An arginine on a helix of the target, a phosphopantetheine-binding protein from Rhizobium, stands out at this site: the starting minibinder meets it with a salt bridge, a hydrogen bond and nonpolar packing. All structures and binding effects here are computed, and experiments might show something different.

Target sequence: PEGEAYARRSYEAPQGEVEQALAAIWTELLGLEQVSRHDHFFELGGHSLLAMRLLSRLKDEIVFSIELSTIFKNPTLSDLARELIIIFLSKNINQRKTPSVDLVSEE

Starting binder sequence: SDEVEEILEAIEDILEFILNLLINILFYMKEEAEEEDDEESKEENRRIEKALLPIARILHRMITAVRKARAAAKKKKKKKKKKKKKN

Structure prediction before any mutation:
């Protein structure tokens, strides 16, 4: 029973489909029964190899690619879920653009 | 200090609330755009989405920055306690 350092502050269940899907992956990878939306992947025992496995599982679940740095920059369940949602929304808007030749780079 | 920590926690909670609202708005607009065939409404929704997405990214980064500031403040308190015991 090691990993309840901040359980009292942050035992909120995952909220929404993305957080719930992430929680399922995290519990499987980390060998936990449940995770709070405020839990930190690396504080729960995650490390670089598990982060690579998390990345691989996410690529199977979503249609867009993400970088390993996304996991390191967003290490809580809720932060990672939000980043994934923002990336998804950004890519869908870009894909809906009418195809045309554009010599000016987009910012 | 303890007052700075309380202020940072409140700022984090407010930013998280606003970002969640913004994400819900973006999902609602995406669903509405898929049902609309009106070209003017689709173009107006796209313009609004393009304006709101950078705001969502800024809010997300601000939340991360506040969390880093809170963690750094806790480390500085631990260092000061160790120096006082050294006397």
């Amino acid at each position: 029973p090691e990993g309840e350092a901040y359980a009292r502050r942050s035992y909120e269940a995952p909220q929404g489909e993305v957080e719930q899907a992430l929680a399922a992956i995290w519990t499987e990878l980390l060998g936990l029964e449940q995770v709070s939306r405020h839990d930190h992947f690396f504080e729960l025992g995650g490390h670089s190899l598990l982060a690579m496995r998390l990345l691989s599982r996410l690529k199977d679940e979503i249609v867009f690619s993400i970088e390993l740095s996304t996991i390191f920059k967003n290490p809580t369940l809720s932060d990672l879920a939000r980043e994934l949602i923002i990336i998804f929304l950004s890519k869908n808007i870009n894909q809906r653009k009418t195809p045309s030749v554009d010599l000016v780079s987009e910012e | 200090s303890d007052e700075v920590e309380e202020i940072l926690e409140a700022i984090e909670d407010i930013l998280e609330f606003i970002l969640n609202l913004l994400i819900n708005i973006l999902f609602y607009m995406k669903e509405e755009a898929e049902e609309e065939d009106d070209e003017e409404s689709k173009e107006e929704n796209r313009r609004i989405e393009k304006a709101l997405l950078p705001i969502a990214r800024i809010l997300h980064r601000m939340i991360t920055a506040v969390r880093k500031a809170r963690a750094a403040a806790k480390k500085k308190k631990k260092k000061k306690k160790k120096k006082k015991k050294k006397n």

The 87-residue binder contacts the target through two helices. Each mutant is made from the best design so far and compared with it.

Binder Glu49, on helix 2, rests against target Ile93 and forms a salt bridge with Arg96. Is the Glu49 to Ala mutant predicted to bind more tightly or more loosely?

Result: More tightly, and the edit is kept. Alanine still touches Ile93, so a small nonpolar group seems to suit this spot even without the salt bridge. Elsewhere, binder Arg67 gains a hydrogen bond to target Ser78, while binder Arg57 loses one to target Ser90.

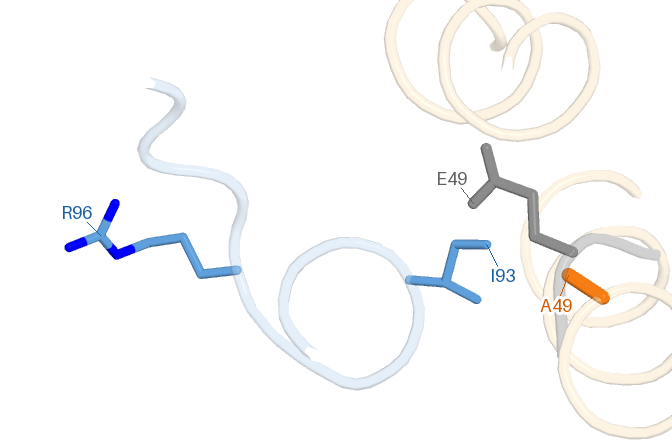
Glu49 to Ala beside target Ile93 and Arg96, with the old side chain gray, the new one orange and target residues blue. Throughout, dashed lines are the polar contacts of just the one model drawn; the text goes by what most predictions agree on, which may be fewer bonds.

Binder Glu16, on helix 1, pairs with target Arg37 and Arg82; Arg61, on helix 2, has no steady partner. Does the modelled binder become less sticky with Glu16 to Arg and Arg61 to His?

Result: Yes, much less sticky, with no reliable binding pose. Placing a positive charge between arginines probably causes repulsion, though the edits are not separated.

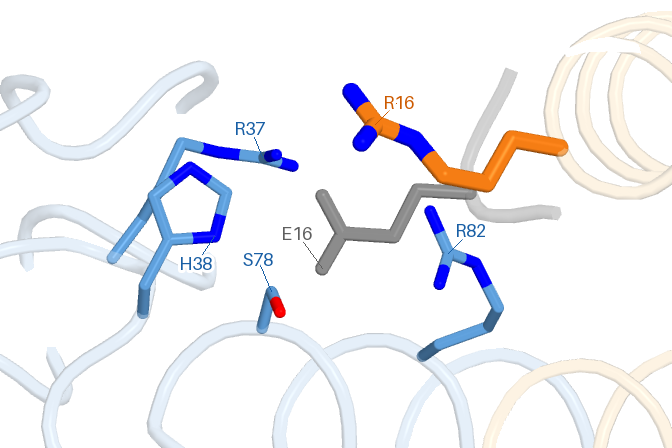
Glu16 to Arg near target Arg37 and Arg82.

On binder helix 2, Leu53 lies against target Leu89, Ser90 and Ile93, while Arg67 bonds with target Ser78 and Asp79. What happens to predicted affinity with Leu53 to Ala and Arg67 to Gln?

Result: It falls sharply, and the binder cannot be placed with confidence. Lost nonpolar bulk, a lost salt bridge to Asp79, or both could be responsible.

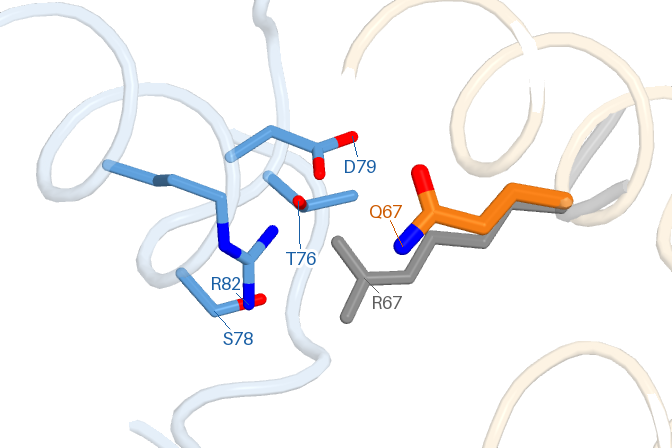
Arg67 to Gln, laid onto the earlier pose, near target Ser78, Asp79 and Arg82.

Binder Leu26, on helix 1, touches target Leu89 and Ile93; Lys50, on helix 2, touches target Asn94. Would Leu26 to Ile with Lys50 to Arg tighten or loosen the computed grip?

Result: Loosen it. Both edits are conservative, and the pose is too uncertain for contacts to explain the loss.

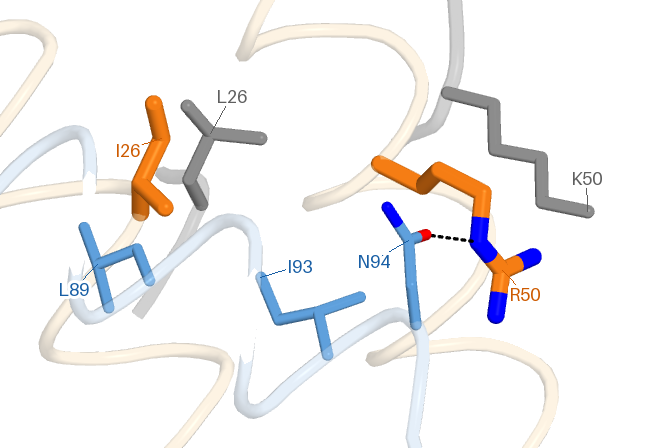
Leu26 to Ile and Lys50 to Arg beside target Leu89, Ile93 and Asn94.

Binder Phe27, on helix 1, covers target Ile85, Phe88 and Leu89; Lys74, on helix 2, makes no lasting contact. Is Phe27 to Asp with Lys74 to Gln a predicted upgrade or downgrade for binding?

Result: A large downgrade, leaving no dependable pose. The likelier cause is swapping an aromatic ring for a charge that is costly to bury against a greasy patch.

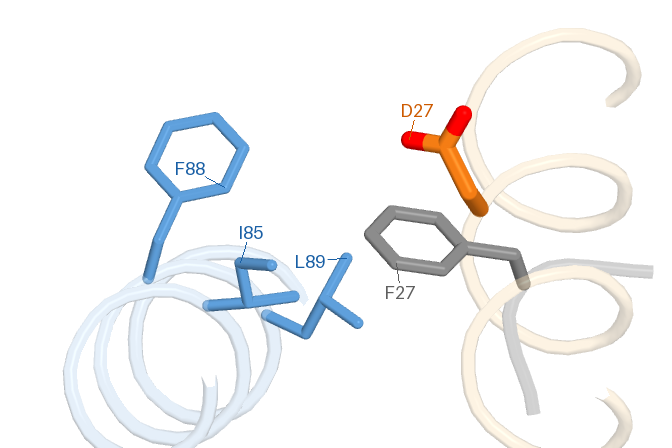
Phe27 to Asp facing target Ile85, Phe88 and Leu89.

On binder helix 2, Arg46 grazes target Ile93 and Ala71 has no steady contact. Do Arg46 to Tyr and Ala71 to Phe give a tighter or a looser modelled binder?

Result: Tighter, and both carry forward. Tyr46 lies against target Ile93 and Arg96, hydrogen-bonding to the latter, while Phe71 reaches target Glu43. The rings appear to extend the interface at opposite ends, and either may supply the gain.

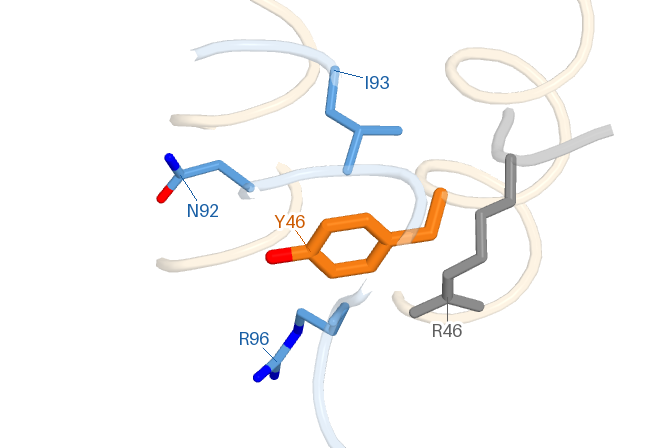
Arg46 to Tyr near target Asn92, Ile93 and Arg96.

Binder Lys50 touches target Ile93 and Asn94. His60, on helix 2, hydrogen-bonds to target Asn74 and Glu83 and nestles among Asp79, Arg82 and Ile86. Are Lys50 to Val and His60 to Leu expected to make the binder less sticky?

Result: Yes, far less, and no convincing pose emerges. Leucine cannot supply histidine's hydrogen bonds in this polar pocket, and valine, a poor helix former, may add to the cost.

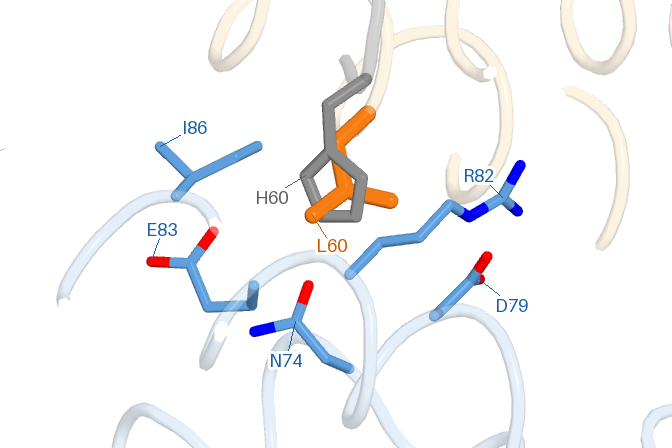
His60 to Leu among target Asn74, Asp79, Glu83 and Ile86.

On binder helix 2, Thr64 brushes target Lys73 and Asp79, and Lys74 just reaches target Arg9. How does computed affinity respond to Thr64 to Leu and Lys74 to Arg?

Result: It rises, and both edits stay. Leu64 settles against Asp79 while Arg74 finds no steady partner, and binder His60 loses its hydrogen bond to target Glu83. Leucine's fuller packing and preference for helices are plausible reasons, though neither edit is isolated.

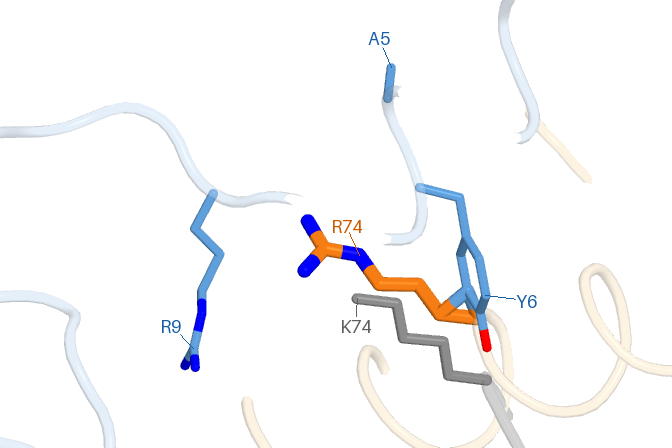
Lys74 to Arg near target Tyr6 and Arg9.

Binder Glu34, on helix 1, has no regular contact, and Lys50 still meets target Ile93 and Asn94. Would Glu34 to Lys with Lys50 to Arg tighten or loosen the predicted grip?

Result: Loosen it. Lys34 stays free, and Arg50 keeps Asn94 but loses Ile93. Arginine at 50 again accompanies a setback, which suggests a poorer fit without proving it.

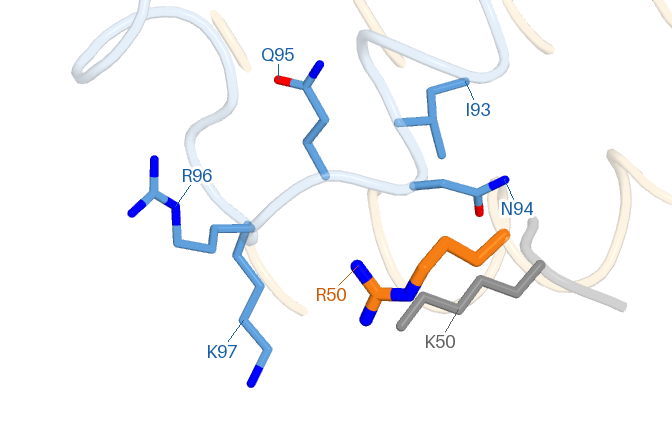
Lys50 to Arg near target Ile93, Asn94 and Lys97.

Binder Asp2, on helix 1, has no stable partner, while Phe27 covers target Ile85, Phe88 and Leu89. For modelled binding, is Asp2 to Arg with Phe27 to Glu an upgrade or a downgrade?

Result: A downgrade. Glu27 retains only Leu89, again suggesting that an acid is a poor match for this nonpolar surface.

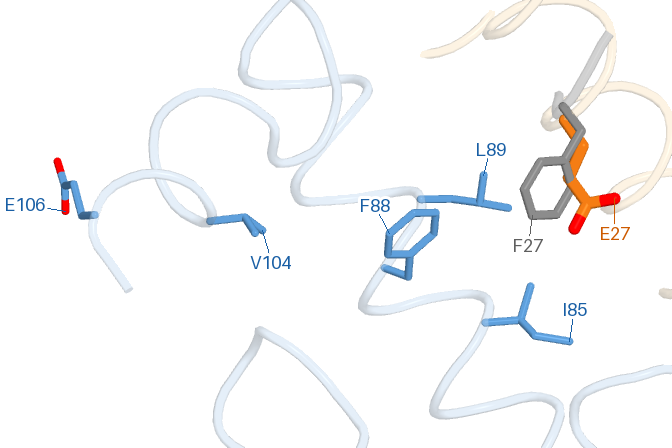
Phe27 to Glu beside target Ile85, Phe88 and Leu89.

Binder Glu16 forms a salt bridge with target Arg82 and sits near target Asp79, which binder Leu64 touches. With Glu16 to Gln and Leu64 to His, is predicted binding tighter or looser?

Result: Much looser. Gln16 only skims target Arg37 and Arg82, while His64 hydrogen-bonds to target Asn74 and the Lys73 backbone. Those bonds apparently cannot offset the lost charge pairing or leucine packing.

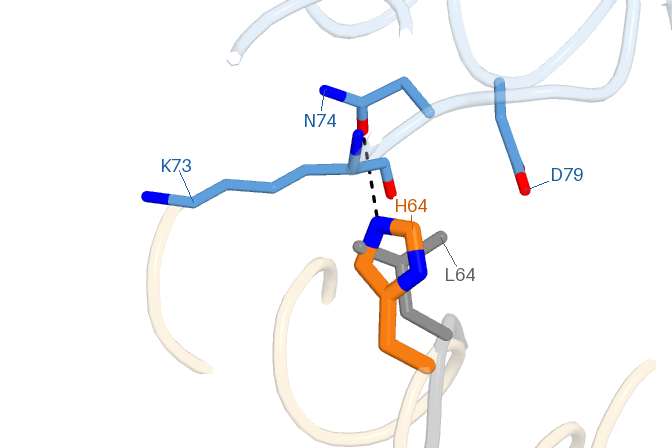
Leu64 to His near target Lys73, Asn74 and Asp79.

Binder His60 bonds to target Asn74 and presses against Asp79, Arg82 and Ile86; Lys75, on helix 2, has no steady contact. Do His60 to Gln and Lys75 to Ile make the modelled binder less sticky?

Result: Yes, less sticky. Gln60 touches Ile86 and hydrogen-bonds to Asn74, Arg82 and the Asp79 backbone, while Ile75 remains unengaged. The pocket may favor the shape of histidine's ring as well as its polarity.

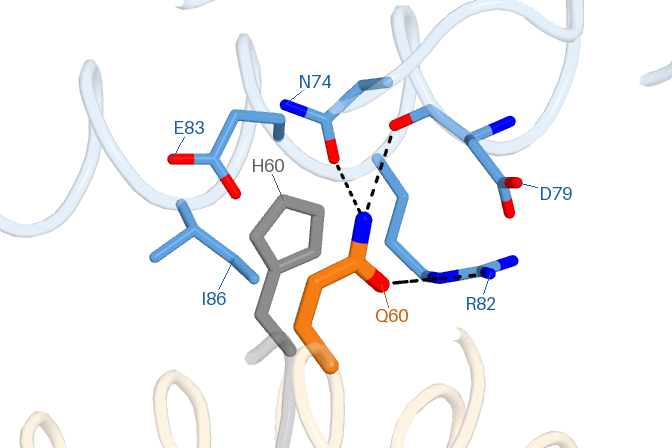
His60 to Gln among target Asn74, Asp79, Arg82 and Ile86.

Binder Lys50 leans on target Ile93 and Asn94. What happens to predicted affinity with Lys50 to Asn alone?

Result: It holds about steady, and lysine stays. Asn50 only grazes those residues and target Lys97. Lysine's packing may be dispensable, or small contact gains at binder Leu64 and Arg67 may compensate.

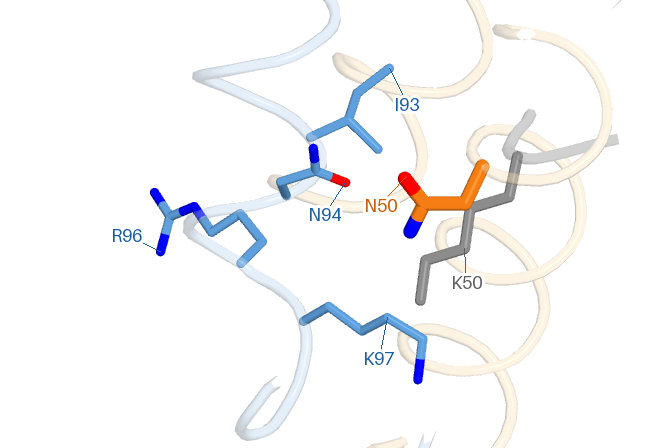
Lys50 to Asn beside target Ile93, Asn94 and Lys97.

Binder Leu26 contacts target Leu89, and Ile63, on helix 2, lightly touches target Asp79 and Arg82. Would Leu26 to Ile with Ile63 to Ser tighten or loosen the computed grip?

Result: Tighten it, and both are adopted. Their own contacts hardly change and do not explain the gain. Elsewhere, binder Glu9, Ile23 and Lys30 gain packing against target Arg9, Ile86 and Ile93 respectively, while binder Phe27 leaves target Ile85 and Phe88. Ile26 also appears in an earlier losing mutant, so it cannot be credited alone.

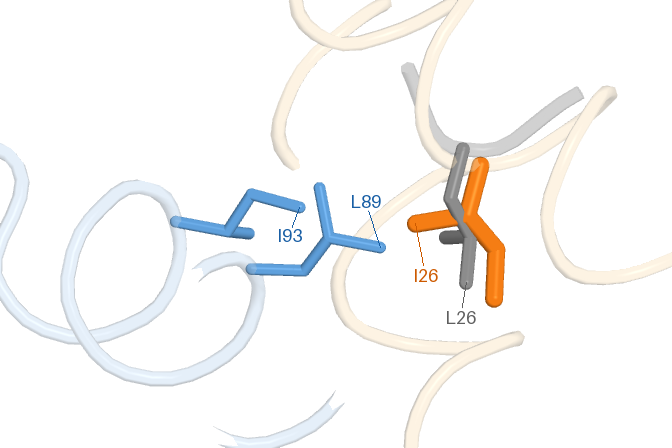
Leu26 to Ile near target Leu89 and Ile93.

On binder helix 2, Glu39 has no steady partner and Ala49 meets target Ile93. Is Glu39 to Asp with Ala49 to Gly an expected upgrade or downgrade for binding?

Result: A downgrade. Gly49 scarcely reaches Ile93, binder Leu53 loses it, and Asp39 only brushes target Arg96. Glycine removes a methyl group and tends to destabilize helices, either of which could matter.

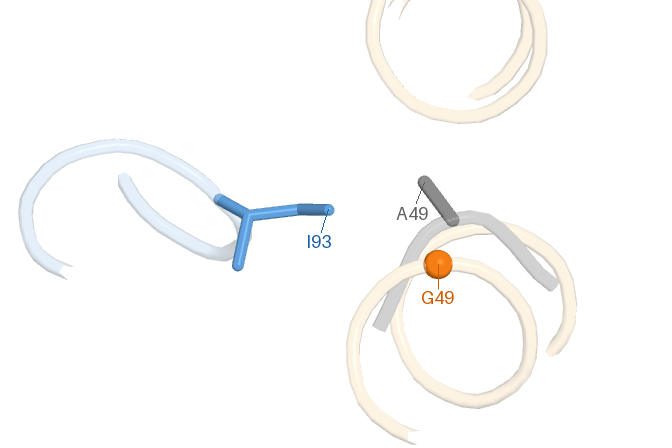
Ala49 to Gly beside target Ile93.

Binder Tyr46 lies against target Arg96. Is the Tyr46 to Gln mutant predicted to be a tighter or a looser binder?

Result: Looser. Gln46 hydrogen-bonds to the backbone of target Ile93, but the Arg96 packing disappears, and binder Ile23 and Leu53 also lose contacts. This lone edit shows that tyrosine is preferred to glutamine, probably for its broad ring.

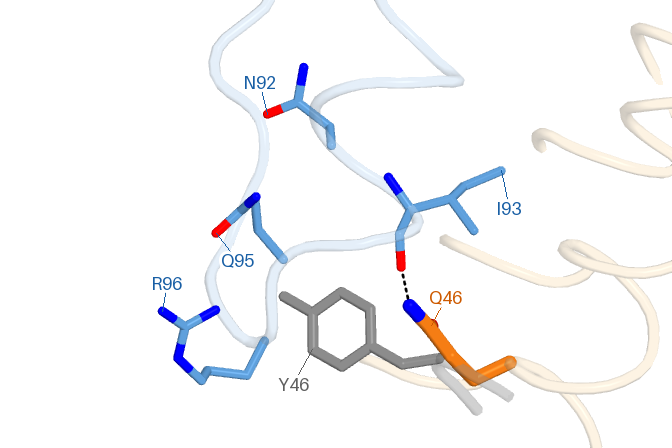
Tyr46 to Gln near target Ile93 and Arg96.

Binder Glu12, on helix 1, pairs with target Arg9, and binder Leu53 fits against target Leu89, Ser90 and Ile93. Do Glu12 to Val and Leu53 to Tyr reduce predicted stickiness?

Result: Yes, greatly, and the pose becomes unreliable. Tyrosine may be too large where alanine seems too small, although the missing salt bridge could also contribute.

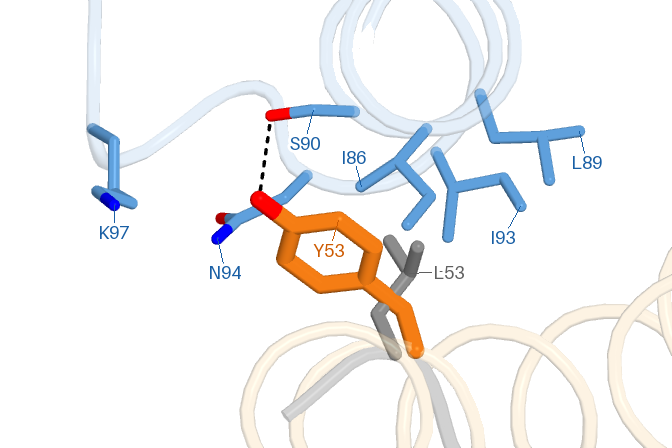
Leu53 to Tyr among target Leu89, Ser90 and Ile93.

Binder Glu39 makes no lasting contact, while Phe71 now rests on target His40 and Thr76. What happens to modelled affinity with Glu39 to Pro and Phe71 to Tyr?

Result: It stays about level, and neither edit is kept. Pro39 has no steady partner and Tyr71 still meets His40, so either ring seems acceptable.

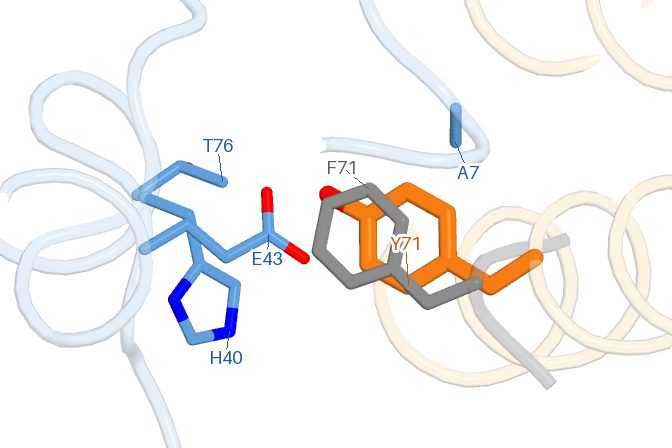
Phe71 to Tyr near target His40, Glu43 and Thr76.

On binder helix 1, Glu9 lies against target Arg9 in a salt bridge, and Ala33 has no regular contact. Would Glu9 to Gln with Ala33 to Val tighten or loosen the predicted grip?

Result: Loosen it. Neither new residue holds a contact, and binder Arg70 also slips off Arg9. Losing the charge pair is the likeliest explanation, though valine may play a part.

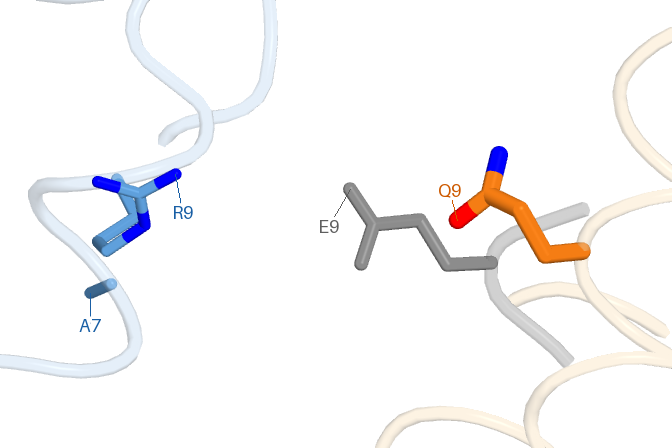
Glu9 to Gln beside target Ala7 and Arg9.

The best design overall combines Leu26 to Ile, Arg46 to Tyr, Glu49 to Ala, Ile63 to Ser, Thr64 to Leu, Ala71 to Phe and Lys74 to Arg. It is predicted to bind far better than the start, with a confidently modelled interface.

Final binder sequence: SDEVEEILEAIEDILEFILNLLINIIFYMKEEAEEEDDEESKEENYRIAKALLPIARILHRMSLAVRKARFAARKKKKKKKKKKKKN

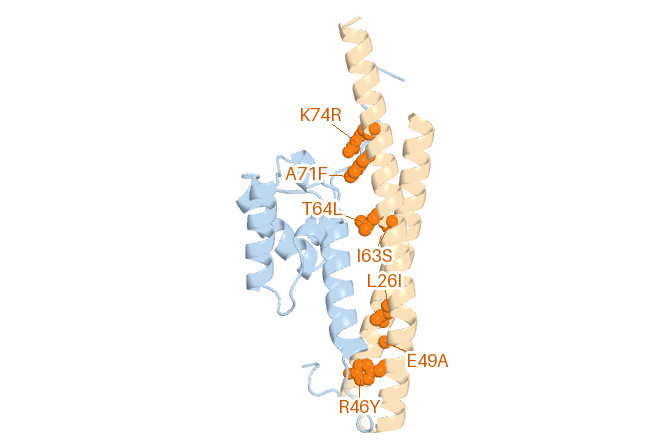
The whole final complex, with the target pale blue, the binder pale orange and side chains that differ from the start as orange spheres.

Against this target, the predictions favor nonpolar cover for the helix face running from Ile85 to Ile93. The binder supplies it with Ile23, Ile26, Phe27, a small alanine at 49 and a medium-sized leucine at 53. They also favor acids at binder positions 9, 12 and 16, facing target Arg9, Arg37 and Arg82. In the polar pocket by target Asn74 and Asp79, binder His60 fares best, supported by Leu64 and Arg67, while aromatic rings at 46 and 71 cover the ends of the site.

The predictions argue against acids at binder position 27, removing the negative charges that face the target's arginines, shrinking or enlarging Leu53, and replacing His60. Glutamine at 46, glycine at 49 and arginine at 50 also fare poorly. Most of these preferences are inferred from paired edits, but a recurring lesson is that new hydrogen bonds need not repay lost packing or charge pairing.